The surface this binder covers is formed by neighbouring β-strands, the face of a helix beside them and a short stretch of loop, and it mixes aliphatic side chains with charged ones. It belongs to an acylphosphatase from the Parcubacteria group, and the binder is a nanobody of 124 residues. Every structure and outcome described here comes from a model's prediction, and none from experiment.

The target sequence: MKNIVRIRIRITGRVQGVGFRYFVRDAARKYYIKGLVKNNSDGSLEIDAESTRTNILSFIEEIKRGPAFSKVDQCETAVQEKTKGYSAFRVE

The starting nanobody: QVQLQESGGGLVQAGDSLRLSCAASGRTSSIRAMGWFRQAPGKEREFVAGIDVEFGTTHYADFVKGRFTISRDNVKNTVYLQMNSLKPEDTAVYYCAARTNGTFGYGPELFDYWGQGTQVTVSS

Residues are numbered sequentially along each chain, not by an antibody scheme. The nanobody meets the target mainly through its CDR2 and CDR3 loops. Each trial mutates the best design so far, called the parent, and is judged against it.

Trial 1 makes F55I/G102D. In CDR2, Phe55 lies against the target's Val5, Ile7, Arg53, Ile56, Leu57, Ile60 and Val79; in CDR3, the Gly102 backbone hydrogen-bonds to target Gln80. Binding-wise, the variant is predicted to be impaired. Ile55 reaches only Ile7, and binder Glu54 loses its salt bridge to target Arg53. Asp102 adds hydrogen bonds but sits near the like charge of target Glu81. Poorer packing and repulsion may both contribute.

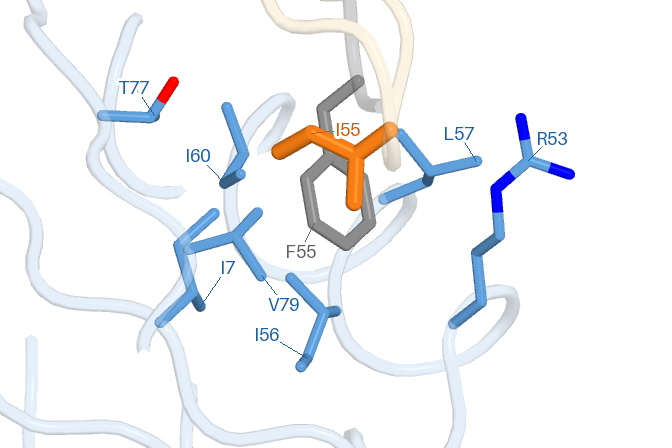
F55I beside target Ile7, Arg53, Ile56, Leu57 and Ile60, with the old side chain gray, the new one orange and target residues blue. Throughout, dashed lines are the polar contacts of just the one model drawn; the text follows the consensus of the predictions, so the two can differ.

Trial 2 makes R32N/N101R. Arg32, in CDR1, only grazes target Val79 and Glu81, and Asn101, in CDR3, has no steady partner. Introduce the pair and what you get is a predicted improvement in binding, so this becomes the parent. Asn32 hydrogen-bonds to the backbone of Val79, while Arg101 stays free. A short amide meeting exposed backbone is a plausible source of the gain, although neither mutation is tested alone.

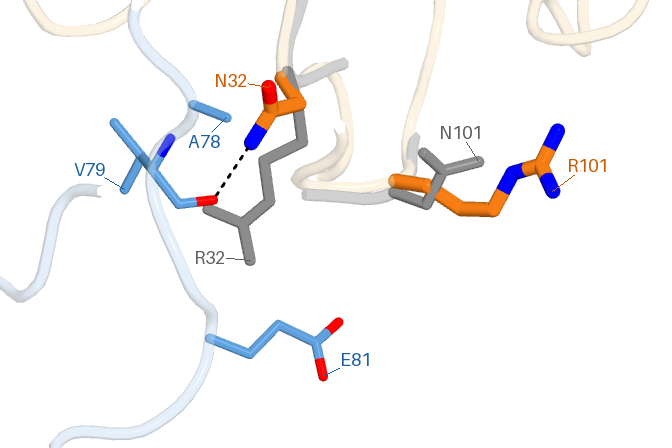
R32N/N101R, with target Ala78, Val79 and Glu81.

Trial 3, F55W/G105H, alters the phenylalanine in the target's hydrophobic patch and a CDR3 glycine whose backbone bonds to target Glu76. The variant's modelled grip loosens greatly, and it can no longer be placed with confidence. The indole may be too large, or position 105 may lack room for a side chain.

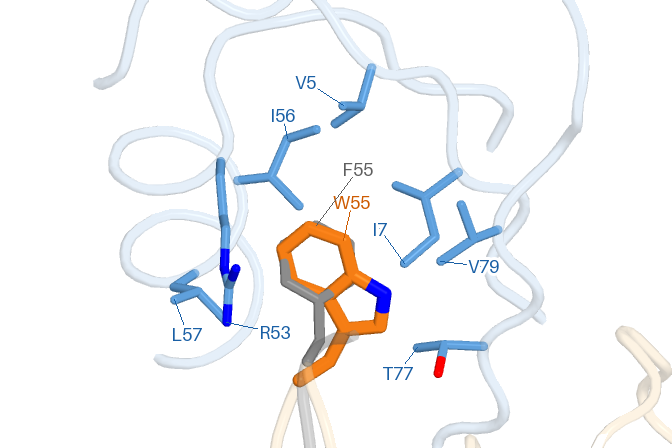
F55W among target Val5, Ile7, Arg53, Ile56, Leu57 and Val79.

Trial 4, N32L, replaces the amide that bonds to the backbone of target Val79. The predicted affinity trails that of the parent. Leu32 rests against target Val79 and Glu81, but its side chain cannot hydrogen-bond, and binder Thr57 also loses its bond to target Thr77. Since leucine is close to asparagine in size, polarity seems to be what counts here.

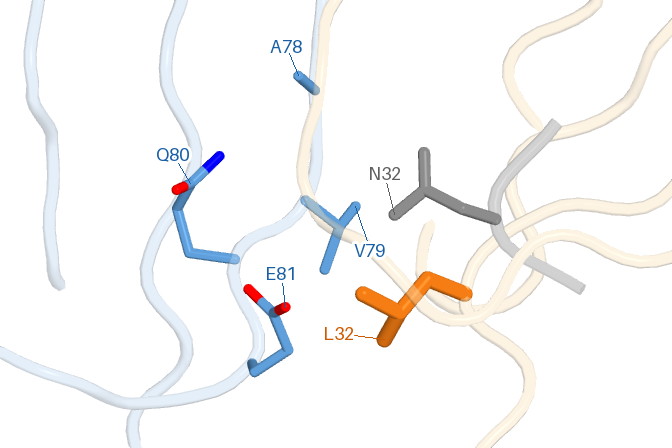
N32L beside target Ala78, Val79, Gln80 and Glu81.

Trial 5, N32Y/R101W, puts aromatic rings in place of that same asparagine and the unengaged Arg101. In binding terms, the variant is computed to be impaired. Tyr32 leans on target Val79 without the hydrogen bond, Trp101 finds no lasting partner, and binder Gly102 loses its bond to target Gln80. Packing again appears a poor substitute for polar contacts.

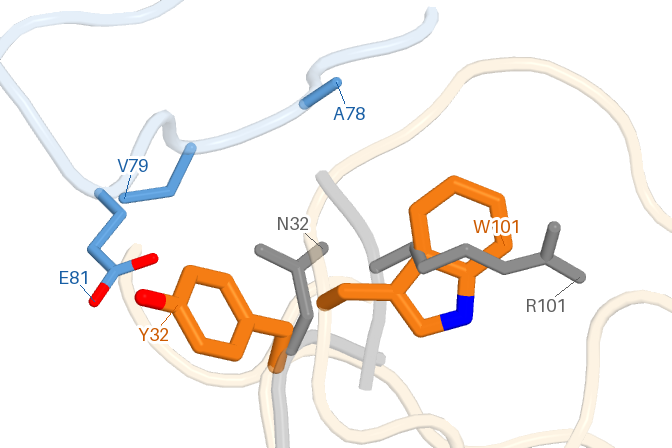
N32Y/R101W, with target Ala78, Val79 and Glu81.

Trial 6, E54R, reverses a charge in CDR2. Glu54 forms a salt bridge and a backbone hydrogen bond with target Arg53 and touches target Val79. The result is a predicted decline in binding. Arg54 keeps the backbone bond and the packing, so the likely cost is the lost salt bridge, perhaps compounded by bringing positive charges together.

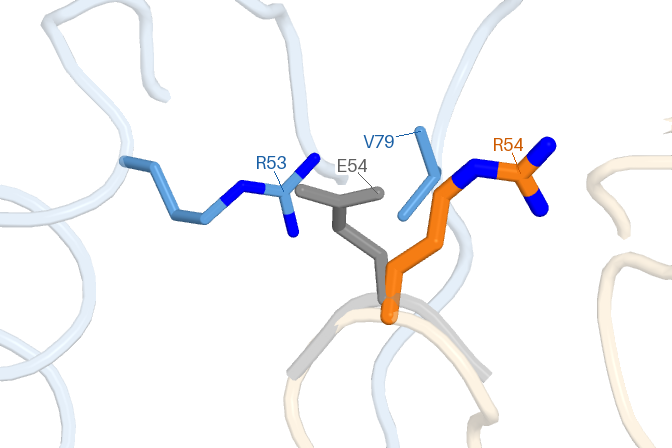
E54R beside target Arg53 and Val79.

Trial 7 makes G102Y/Y106L in CDR3, where Gly102 bonds to target Gln80 and Tyr106 rests on target Glu76. The predicted grip loosens sharply. Tyr102 trades the backbone bond for packing against target Gln80 and Glu81, and Leu106 makes no steady contact. Binder Asn32, Thr57 and His59 all lose hydrogen bonds, which suggests a disturbance spreading well beyond the mutated loop.

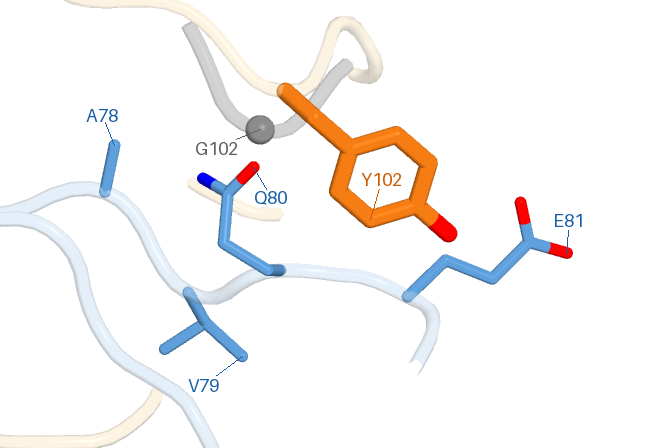
G102Y beside target Ala78, Val79, Gln80 and Glu81.

Trial 8, F55N/F104L, changes Phe55 in the hydrophobic patch and CDR3's Phe104, which lies across the target strands at Arg8 to Arg10 and Glu76 to Ala78. The expected affinity falls far behind the parent's, and no reliable binding mode emerges. Removing both rings probably strips away much of the buried surface, though their separate shares are unknown.

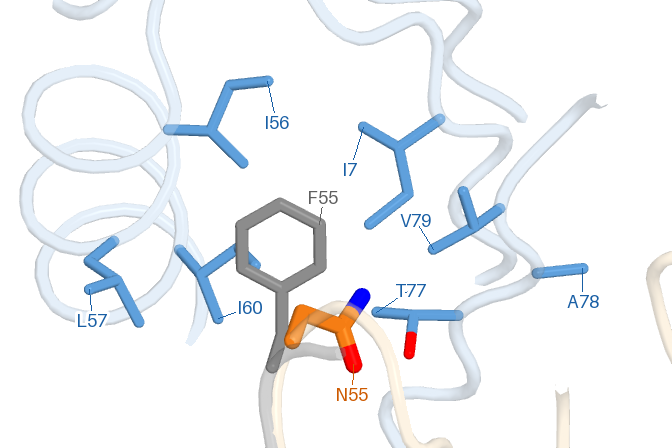
F55N laid onto the parent's pose, with target Ile7, Ile56, Leu57, Ile60 and Val79.

Trial 9 makes T103F/G105Y in CDR3. Thr103 just brushes target Ala78, and Gly105 bonds through its backbone to target Glu76. Binding is predicted to be severely impaired. The complex has no well-defined arrangement, so it is only a conjecture that rings on either side of binder Phe104 crowd the loop off the strands.

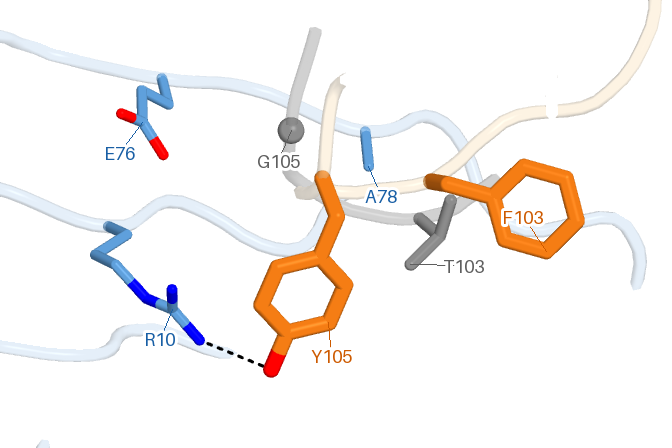
T103F/G105Y, with target Arg10, Glu76 and Ala78.

Trial 10, N32G/Y106H, removes the side chain bonded to target Val79 and shrinks the ring on target Glu76. Introduce these and what you get is a steep decline in computed binding. Gly32 loses touch with the target, and His106 hardly reaches Glu76. The backbone bond of binder Gly102 moves from target Gln80 to Val79, where binder Arg101 now also settles. CDR3 may be shifting into the space the asparagine vacates.

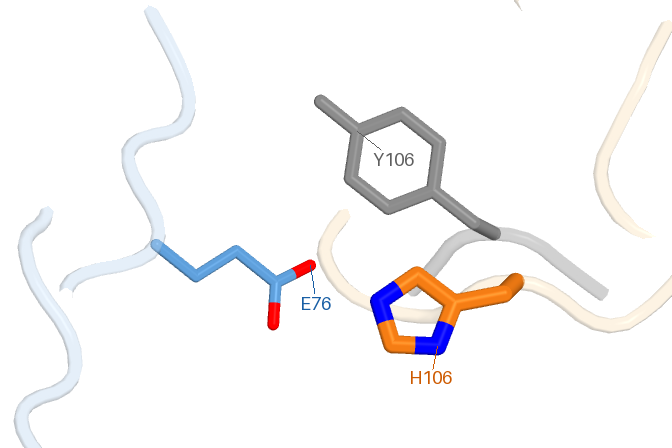
Y106H beside target Glu76.

Trial 11, Y106A, cuts the tyrosine lying on target Glu76 back to a methyl group. The modelled grip tightens, and the mutation is carried forward. Ala106 has no steady contact, while binder His59 leaves target Gln74 to lie against Glu76. The contacts do not clearly explain the gain. The ring is evidently dispensable, however, which casts suspicion on the accompanying mutations in trials 7 and 10.

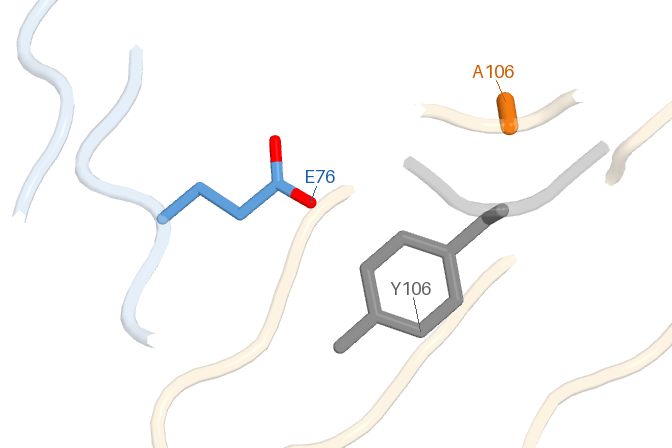
Y106A beside target Glu76.

Trial 12, N32L/G102W, changes the residues that hydrogen-bond to target Val79 and Gln80. The predicted affinity trails the new parent's by a wide margin. Leu32 is disengaged; Trp102 keeps the backbone bond and spreads over target Val79, Gln80 and Glu81, while binder Phe55 loses target Val5. N32L alone costs less in the earlier parent, so the tryptophan probably adds to the damage despite its extra contacts.

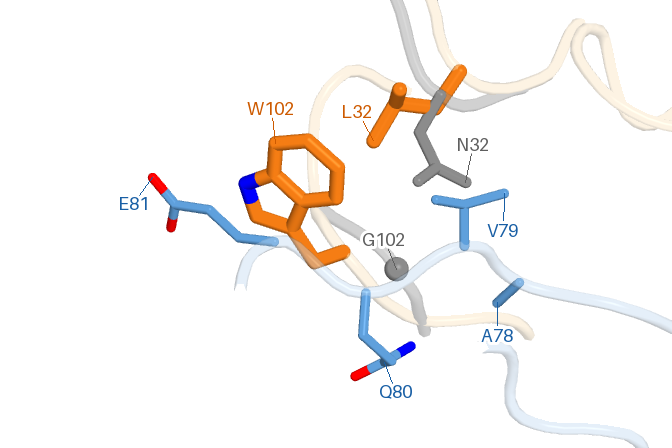
N32L/G102W, with target Ala78, Val79, Gln80 and Glu81.

Trial 13, F55L/G102V, puts aliphatic side chains in place of the ring in the hydrophobic patch and the glycine at target Gln80. Binding-wise, the variant is predicted to be greatly impaired, and its position on the target is uncertain. Leucine may fill the patch less well, and branched valine may strain the loop.

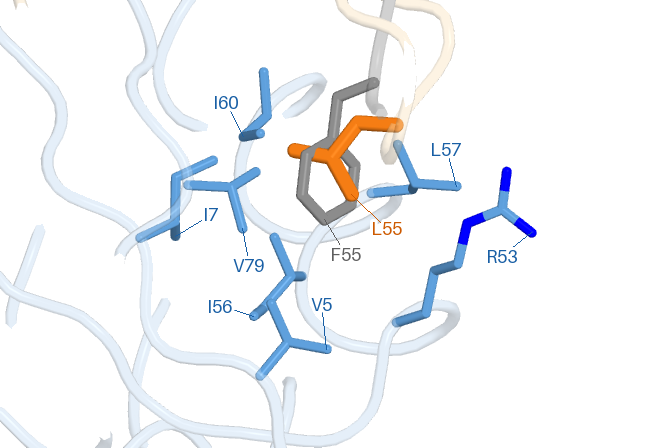
F55L among target Val5, Ile7, Ile56, Leu57, Ile60 and Val79.

Trial 14, F55H/G102K, brings polar side chains to the same two contacts. What follows is a large decline in expected binding, again without a trustworthy structure. Histidine is flat like phenylalanine but is probably too polar for this aliphatic surface, although the lysine could equally be responsible.

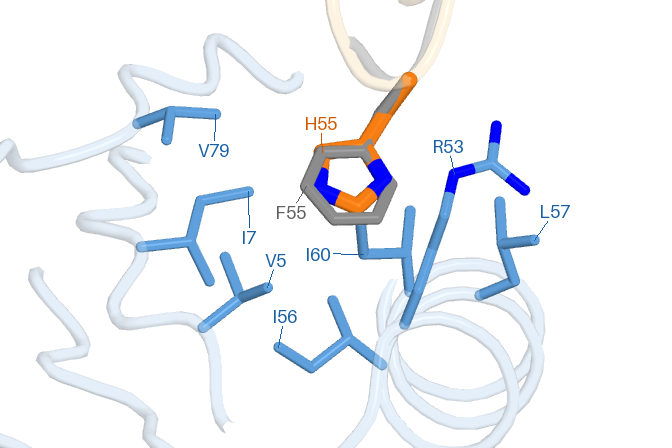
F55H laid onto the parent's pose, with target Ile7, Ile56, Leu57, Ile60 and Val79.

Trial 15, T103W, enlarges a residue that only skims target Glu76 and Ala78. The predicted grip loosens drastically, leaving no dependable contacts to inspect. Threonine may help shape CDR3, or may sit where a large ring cannot fit; either reading agrees with trial 9.

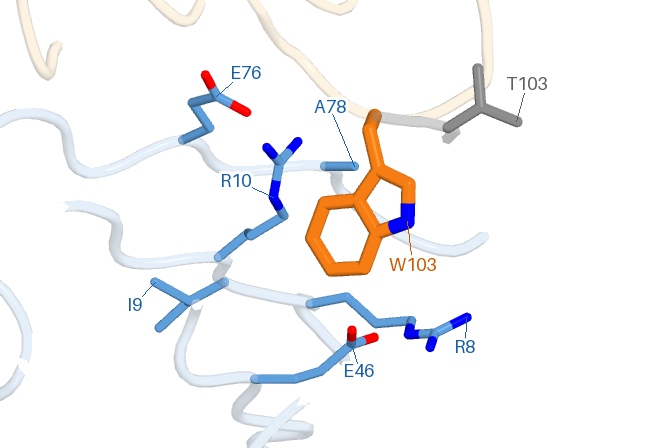
T103W, with target Arg8, Ile9, Arg10, Glu46, Glu76 and Ala78.

Trial 16, G102T, changes only the glycine bonded to target Gln80. The computed affinity lies far below the parent's. Thr102 retains that bond and touches target Val79, but binder Asn32 loses its own bond to Val79, and Phe55 slips from target Val5. Glycine, small and free to adopt unusual backbone angles, seems to allow a fit that none of the side chains tried here preserves.

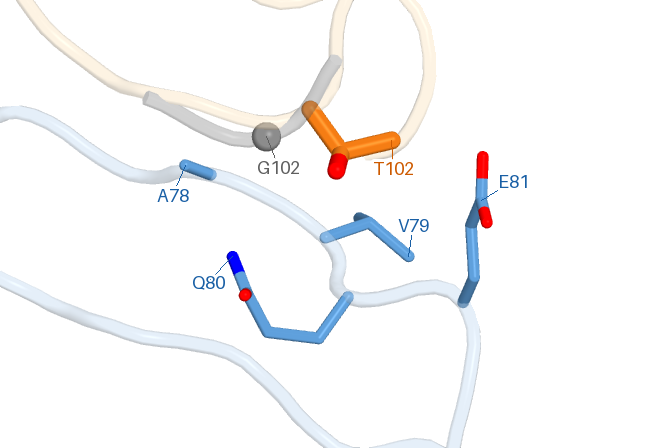
G102T beside target Ala78, Val79, Gln80 and Glu81.

Trial 17, R99W, replaces a CDR3 arginine in glancing contact with target Thr77 and Ala78. Modelled binding is heavily impaired, and the nanobody finds no convincing placement. So little direct contact cannot account for the loss; the arginine may support the loop, or tryptophan may obstruct its approach.

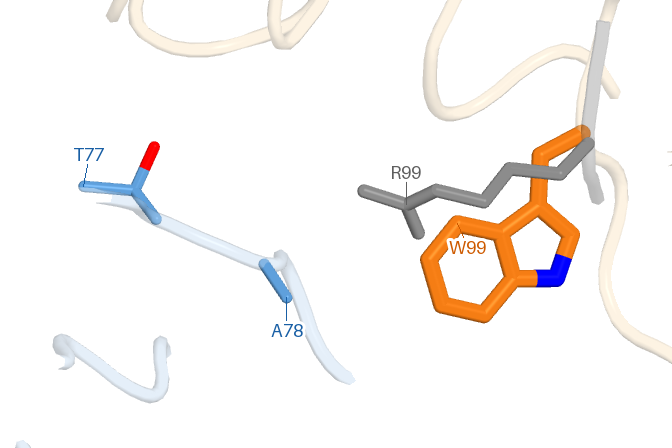
R99W laid onto the parent's pose, with target Thr77 and Ala78.

Trial 18 makes D52Y/T58L in CDR2. Asp52 touches and hydrogen-bonds to target Thr77, while Thr58 lightly meets target Gln74 and Cys75. Introduce both and what you get is a predicted improvement in binding, so both are kept. Tyr52 bonds to target Glu76 and lies along Glu76, Thr77 and Ala78, whereas Leu58 remains peripheral. Binder Thr57 gains bonds to the backbone of Cys75 and Thr77, and binder His59 returns to Gln74, although Phe55 and Phe104 give up target Val5 and Thr77, respectively. Tyrosine's combination of a broad ring and a hydroxyl plausibly suits this strand, but a contribution from leucine cannot be excluded.

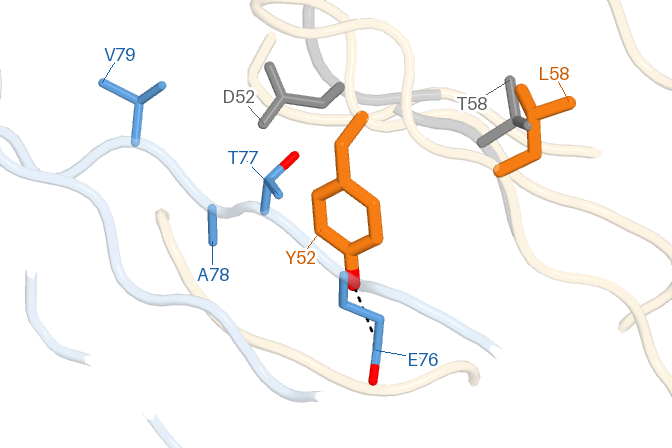
D52Y/T58L, with target Glu76, Thr77, Ala78 and Val79.

The best design overall is R32N/D52Y/T58L/N101R/Y106A. It is predicted to bind far better than the starting nanobody, and its interface is modelled with confidence.

Its sequence: QVQLQESGGGLVQAGDSLRLSCAASGRTSSINAMGWFRQAPGKEREFVAGIYVEFGTLHYADFVKGRFTISRDNVKNTVYLQMNSLKPEDTAVYYCAARTRGTFGAGPELFDYWGQGTQVTVSS

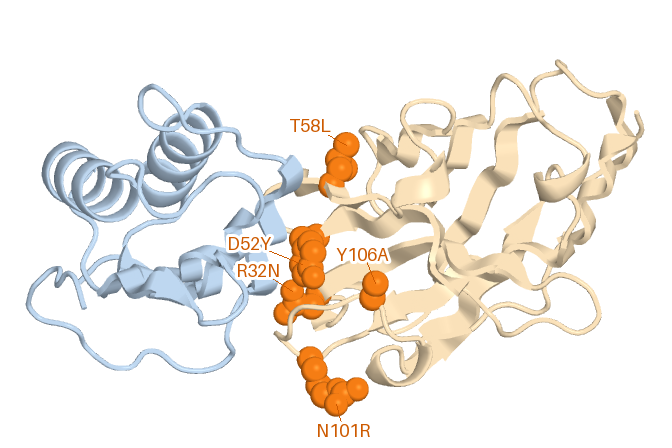
The whole final complex, with the target pale blue, the binder pale orange and the side chains that differ from the start as orange spheres.

For this target, the predictions favor a binder with two aromatic anchors: Phe55 in the hydrophobic patch between helix and strands, and Phe104 across the strands. Every replacement of either fares worse, though always in company with another mutation. Next to the first anchor, an acidic residue at binder position 54 complements target Arg53.

They also favor hydrogen bonds along the target's stretch from Gln74 to Gln80. The binder supplies these through the side chains of Asn32, Tyr52 and Thr57 and the backbones of Tyr60, Gly102 and Gly105. Position 32 does best with a short amide, position 102 with glycine and position 106 with alanine. Glycine is the safer choice at 105 too, on the evidence of paired mutations, while Leu58 and Arg101 have no demonstrated role of their own.

The changes to avoid in the binder are a positive charge at 54, large rings at 99 or 103, and hydrophobic additions at 32 or 102. On this surface, extra packing is expected to be a poor bargain when it costs the hydrogen bond to the backbone of target Val79.